A helical surface that mixes hydrocarbon side chains with amides and charges poses a double problem: a partner must cover the nonpolar patches without stranding the polar groups between them. Such is this site on lipoprotein HlpB from Mannheimia granulomatis, approached here by a 67-residue minibinder with two helices at the interface. All structures and binding effects are computed estimates, untested by experiment.

Target sequence: MNILTKVGLSALLTIFLTACEKPSSPEAQKSEQTPSQTQEKVEESKDTGAQDYKALREWQDAQEKALRDTISSATNKLNEKQKSDAALMQETVNQALLSQLENIKVSAESLNIQNAEVKALKDKTLEVLTLGTEMIVEGAKMEKNPTPEAHKAFGELQTRLNQLAEQGQQLEKALKAKYEPAPQQ

Starting binder: SRDIFEPLVEIAEIEYEAIEFLLALIRREEEEEEEEEDDDDDDDDDDVREARLEAYRNFLEFFDRSR

Structure prediction before any mutation:
Amino acid sequence: MNILTKVGLSALLTIFLTACEKPSSPEAQKSEQTPSQTQEKVEESKDTGAQDYKALREWQDAQEKALRDTISSATNKLNEKQKSDAALMQETVNQALLSQLENIKVSAESLNIQNAEVKALKDKTLEVLTLGTEMIVEGAKMEKNPTPEAHKAFGELQTRLNQLAEQGQQLEKALKAKYEPAPQQ
Amino acid sequence: SRDIFEPLVEIAEIEYEAIEFLLALIRREEEEEEEEEDDDDDDDDDDVREARLEAYRNFLEFFDRSR
């Protein structure tokens, strides 16, 4: 039990990986004969999935960067006294998040994904973004009128968000293994 | 390592913990109303504010890991 504490989210991802479904490794190696057919050409499905995966990854990377830039830009406009105001800090971060999350969801409508596995990751990404948006709004309401019942309900949404995010990260890991050469072992 | 899901998960955790802390302070005030020291300036808001600022600082540091 090392650090279930602050980096618990990363630890949850690790647990998620224990159920990896990729059969792994070395299955193709049946060398019945020479590498037959120009099997390199059997790519129409793989190329479509690889193109979809690349498009989705580029989109996700761009949105994550835009989200970070938006939050950093908004918080950097605050002076030192304002940065010591917790309510203002929360409002600043939450407004930047909500604004950019809406932009992300709108931009996803232009992202055409045909491959079923890649589309599952896109759909899961949107599920996470939608629930995250709702939780930011509910969290702000709850801070203005905190009750134990609302706090418990929020904790249940947090558990659901963690589950959805883990599912998305699992899908991403599987697609990464399929379409990106492993950087190291 | 960084992905589009992690900021949302982190923010949700920050909100949950902040509310838990605020509820604990409210509960403490309800159980013990020693209001004789209204000048005591024992603001529960200071504890909540400090904890929340630290949580947002950690969030921004994770967000900007280019250091």

Each variant is built on the best design so far and compared with it. Substitutions are always in the binder.

## Position 22

L to Q at position 22 shifts predicted binding favorably. The leucine, in the first helix, only grazes target E143 and P146, whereas glutamine rests against P146. An amide may suit this partly polar edge better than a hydrocarbon. The substitution is carried forward.

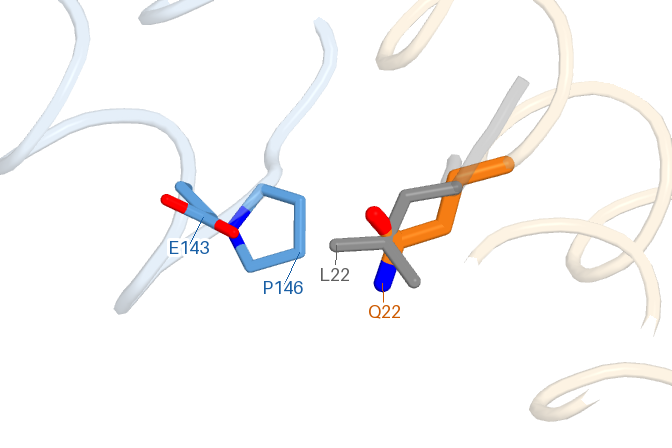
L to Q at position 22 near target E143 and P146, with the old side chain gray, the new one orange and target residues blue. Here and below, any dashes link polar atoms that lie close in one sampled model; the discussion ignores those that don't recur across predictions.

## Positions 8, 23 and 60

Here L to I at position 8, L to M at 23 and L to A at 60 are examined. Predicted binding is greatly diminished. Isoleucine trades target L97 and G132 for V128 and L161, methionine keeps leucine's partners and adds target P146, and alanine loses target T75 and M89. That lost second-helix packing is a plausible but unisolated cause.

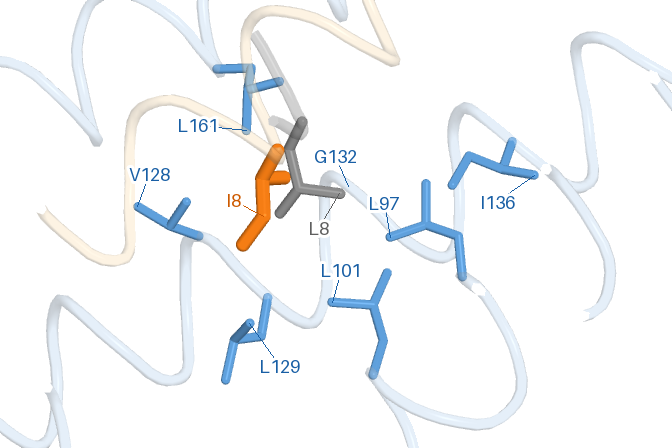
L to I at position 8 among target L97, L101, V128, L129, G132 and L161.

## Positions 5, 7 and 60

The variant with F to W at position 5, P to E at 7 and L to G at 60 is expected to bind far less tightly. No reliable complex emerges. All three original residues make nonpolar contacts, binder F5 with a patch including target V128 and A165, and binder P7 with target L67. Added bulk, a new charge or helix-weakening glycine could each be responsible.

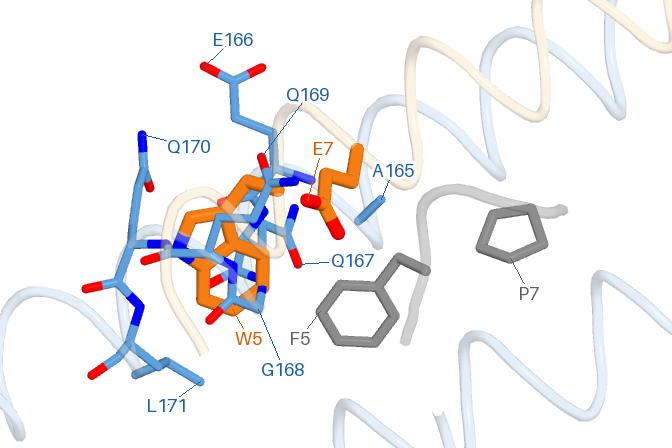
F to W at position 5 and P to E at 7, overlaid on the earlier pose near target A165, G168 and Q169.

## Positions 5, 20 and 23

With F to R at position 5, E to M at 20 and L to H at 23, the modeled complex is destabilized. The binder sits differently. Arginine retains only target V128 from the phenylalanine's patch, methionine loses target H151, and histidine exchanges packing around target P148 for a hydrogen bond to E143. That bond apparently cannot repay the lost packing.

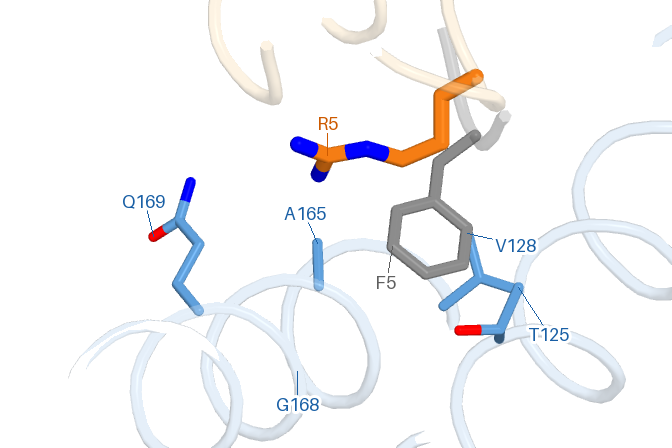
F to R at position 5 beside target T125, V128, A165, G168 and Q169.

## Position 15

E to Q at position 15 leaves predicted binding about where it was. Glutamine removes a like-charge pairing with target E143 and hydrogen-bonds to the target backbone at M135 and I136, but gives up the bond to target Q90. These effects may cancel, and the glutamate stays.

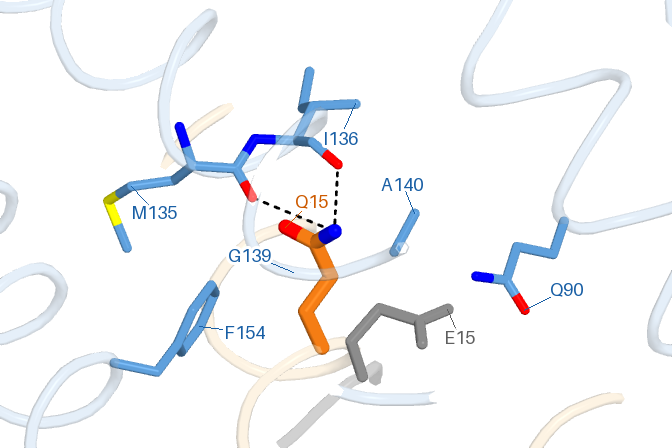
E to Q at position 15 near target Q90, M135, I136 and F154.

## Positions 4, 8 and 13

Next come I to V at position 4, L to H at 8 and E to D at 13. Predicted binding falls sharply, and the model cannot place the binder with confidence. Positions 4 and 13 are merely shortened, while polar histidine replaces a leucine lodged among target L97, L101 and L129. That mismatch is the likeliest cause, though untested alone.

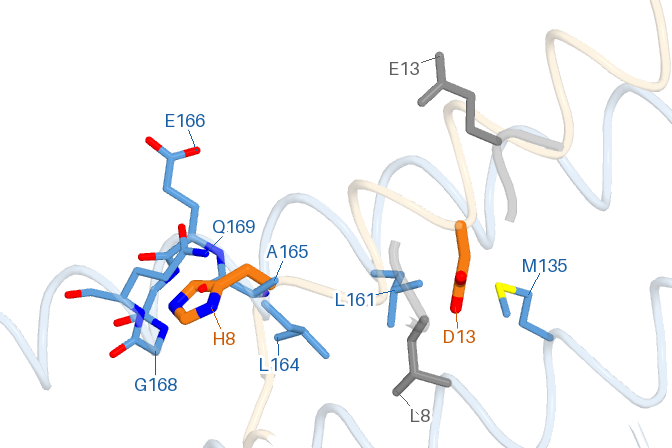
L to H at position 8 and E to D at 13, overlaid on the earlier pose near target M135, L161 and A165.

## Positions 16, 52 and 67

The variant with Y to S at position 16, R to K at 52 and R to Q at 67 is expected to bind about as tightly as the best design so far. Serine loses target H151 and G155 but hydrogen-bonds to Q158. Lysine preserves the salt bridge to target E143 and adds a bond to Q90, while glutamine leaves target K65 and R68. Gains may offset losses, and none of the three is retained.

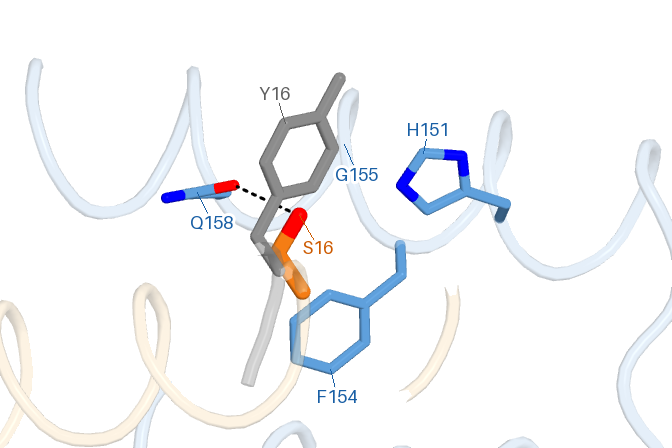
Y to S at position 16 beside target H151, F154, G155 and Q158.

## Position 56

When Y to T at position 56 is modeled, the complex is destabilized. Tyrosine reaches from the second helix across target M89, Q90 and V93. Threonine only brushes Q90, and the binder shifts, suggesting that the ring's reach helps seat this helix.

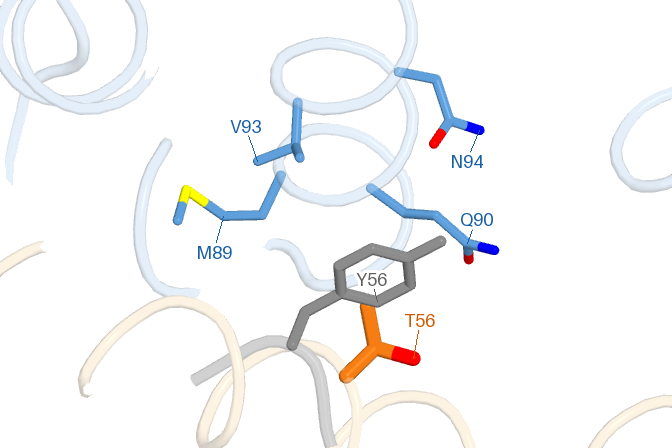
Y to T at position 56 near target M89, Q90, V93 and N94.

## Position 9

V to A at position 9 shifts predicted binding very unfavorably, leaving no dependable docked arrangement. Valine makes only glancing contact with target L161, N162 and A165, so the contacts do not explain so large an effect.

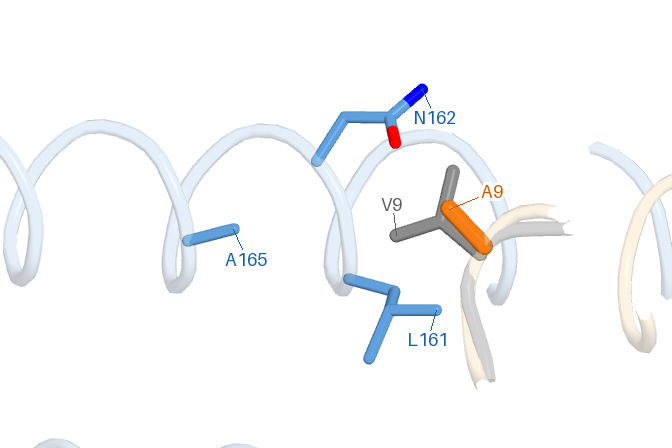
V to A at position 9 near target L161, N162 and A165.

## Positions 4, 11 and 52

Here I to L at position 4, I to H at 11 and R to K at 52 are examined. Predicted binding is enhanced. Histidine turns a marginal contact into a hydrogen bond with target N94 and packing against L97 and I136, plausibly suiting this mixed surface. Leucine keeps target Q63 and E64 but loses I104, and lysine again links target Q90 and E143. All three are carried forward, their individual contributions unresolved.

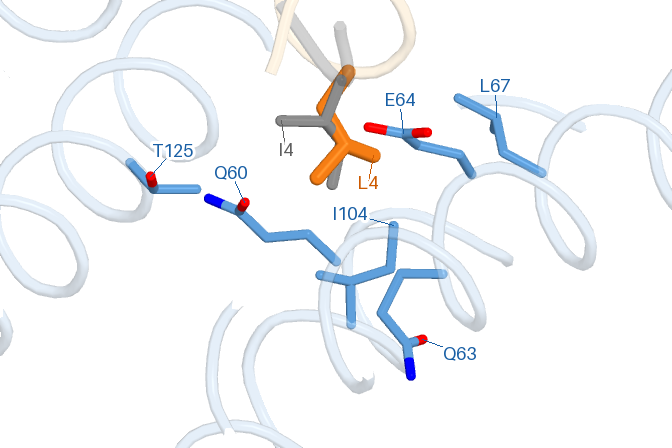
I to L at position 4 near target Q63, E64 and I104.

## Position 29

Taken alone, the variant with E to Q at position 29 is expected to bind about as tightly as the best design so far. Neither side chain makes lasting contact with the target, which probably explains the indifference. The glutamate stays.

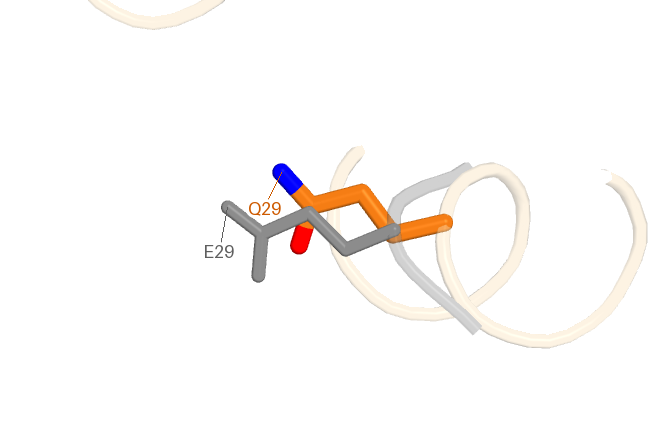
E to Q at position 29, with no target residue close enough to draw.

## Positions 15, 16 and 23

With E to K at position 15, Y to F at 16 and L to F at 23, the modeled complex is severely destabilized. No credible placement is found. The substitutions reverse a charge beside target E143, remove a hydroxyl near target H151 and add bulk near target P148, and their effects cannot be separated.

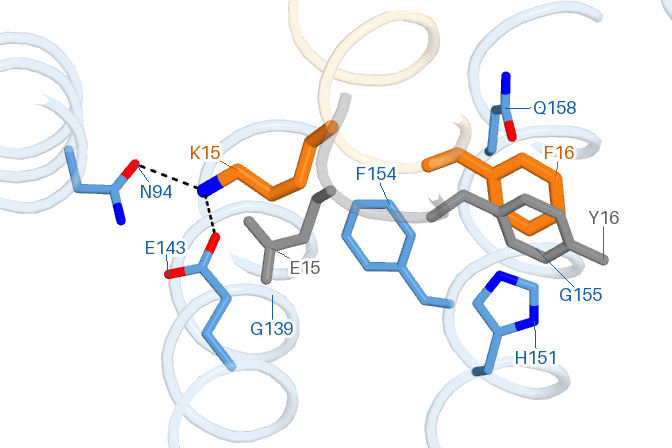
E to K at position 15 and Y to F at 16 near target E143, H151 and F154.

## Position 15 revisited

E to R at position 15 shifts predicted binding very unfavorably. Arginine forms a salt bridge with target E143, yet loses the Q90 hydrogen bond and G139 packing, while binder Y56 and F63 lose target M89 and L67. Since glutamine was tolerated in an earlier design, arginine's length or positive charge may be the difficulty.

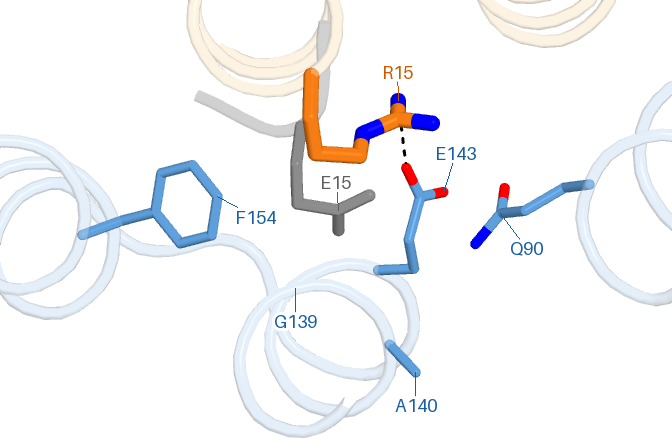
E to R at position 15 among target Q90, G139, E143 and F154.

## Positions 8, 18 and 54

The next variant combines L to M at position 8, A to Y at 18 and E to H at 54. Predicted binding is enhanced. Methionine keeps target L101, V128, L129 and G132 and also reaches L161, perhaps because its flexible, unbranched chain conforms to the pocket. Tyrosine lies against target E143, as alanine did, and position 54 stays clear of the target. All three are carried forward, with none individually credited.

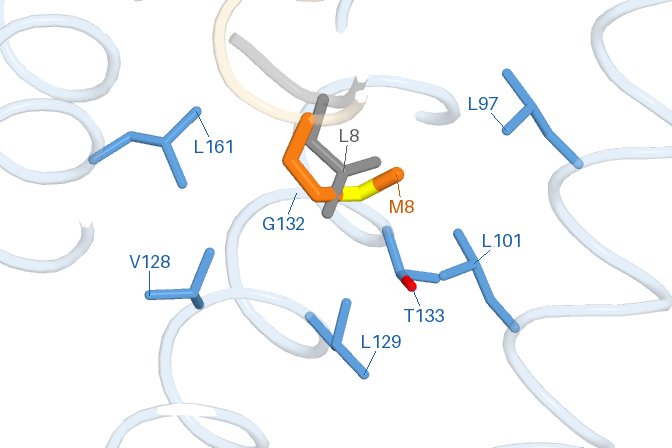
L to M at position 8 among target L101, V128, L129, G132 and L161.

## Positions 49, 53 and 56

The variant with R to M at position 49, L to H at 53 and Y to N at 56 is expected to bind less tightly. Position 49 remains peripheral. Histidine and asparagine hydrogen-bond to the target backbone at S84 and A86, but histidine loses target M89 and asparagine loses V93 and N94. As with threonine, shortening position 56 may cost useful coverage.

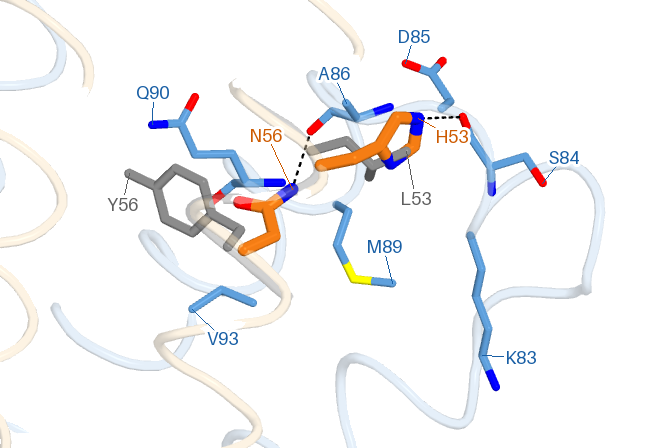
Y to N at position 56 and L to H at 53 near target S84, A86, M89, Q90 and V93.

## Positions 5, 49 and 52

With F to E at position 5, R to T at 49 and K to Y at 52, the modeled complex is severely destabilized. Its geometry becomes too uncertain to assign contacts. Glutamate would bring charge to the patch at target V128, and tyrosine cannot supply lysine's salt bridge to target E143. Either could matter more than peripheral position 49.

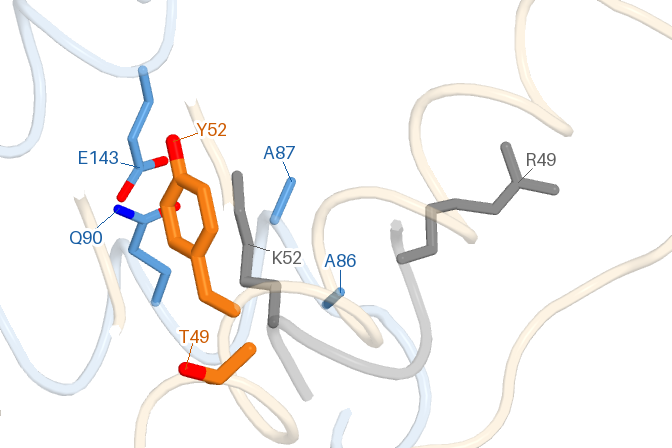
K to Y at position 52 and R to T at 49, overlaid on the earlier pose near target A86, A87, Q90 and E143.

## Position 58

N to K at position 58 leaves predicted binding essentially where it was. Neither residue steadily engages the target, so the added charge presumably has no partner there. The asparagine stays.

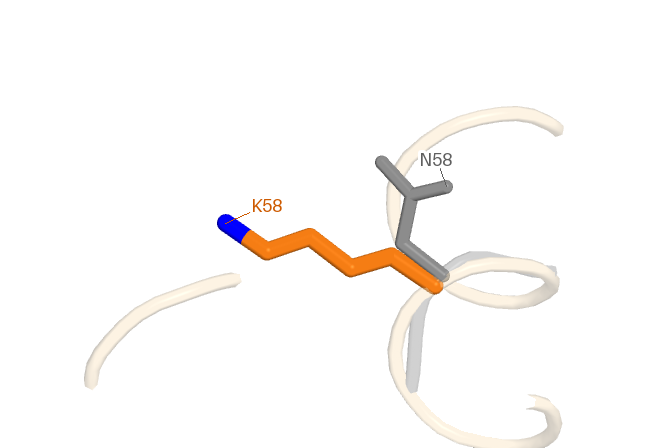
N to K at position 58, with no target residue close enough to draw.

## What the site asks of a binder

The best design overall carries L4, M8, H11, Y18, Q22, K52 and H54. It is predicted to bind far better than the starting design, with a confidently modeled interface.

Final binder: SRDLFEPMVEHAEIEYEYIEFQLALIRREEEEEEEEEDDDDDDDDDDVREAKLHAYRNFLEFFDRSR

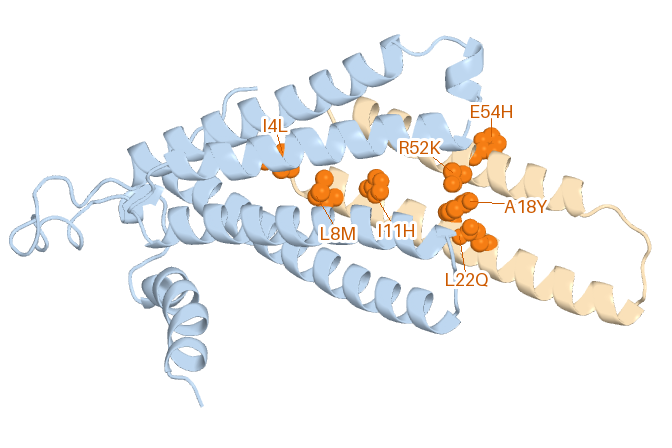
The final complex, with the target pale blue, the binder pale orange and side chains that differ from the start as orange spheres.

The predictions favor a nonpolar core along the binder's first helix: phenylalanine at 5, methionine or leucine at 8 and valine at 9, facing the target surface around V128, L129 and L161. Binder Y16 and L23 extend the packing toward target H151 and P148. On the second helix, they favor tyrosine at 56, flanked by leucines at 53 and 60, covering target M89 and V93.

Polar side chains are favored where the target offers partners: histidine at 11 for target N94, glutamine at 22 by target P146 and the E143 backbone, and lysine or arginine at 52 for target E143. Position 15 accepts glutamate or glutamine, while 29 and 58 tolerate the polar substitutions tried.

The clearest things to avoid, each modeled alone, are alanine at 9, threonine at 56 and arginine at 15. Evidence from combined substitutions also argues, less firmly, against replacing F5, placing histidine or isoleucine at 8, or shortening L60. In these models, a new hydrogen bond or salt bridge does not reliably compensate for lost packing.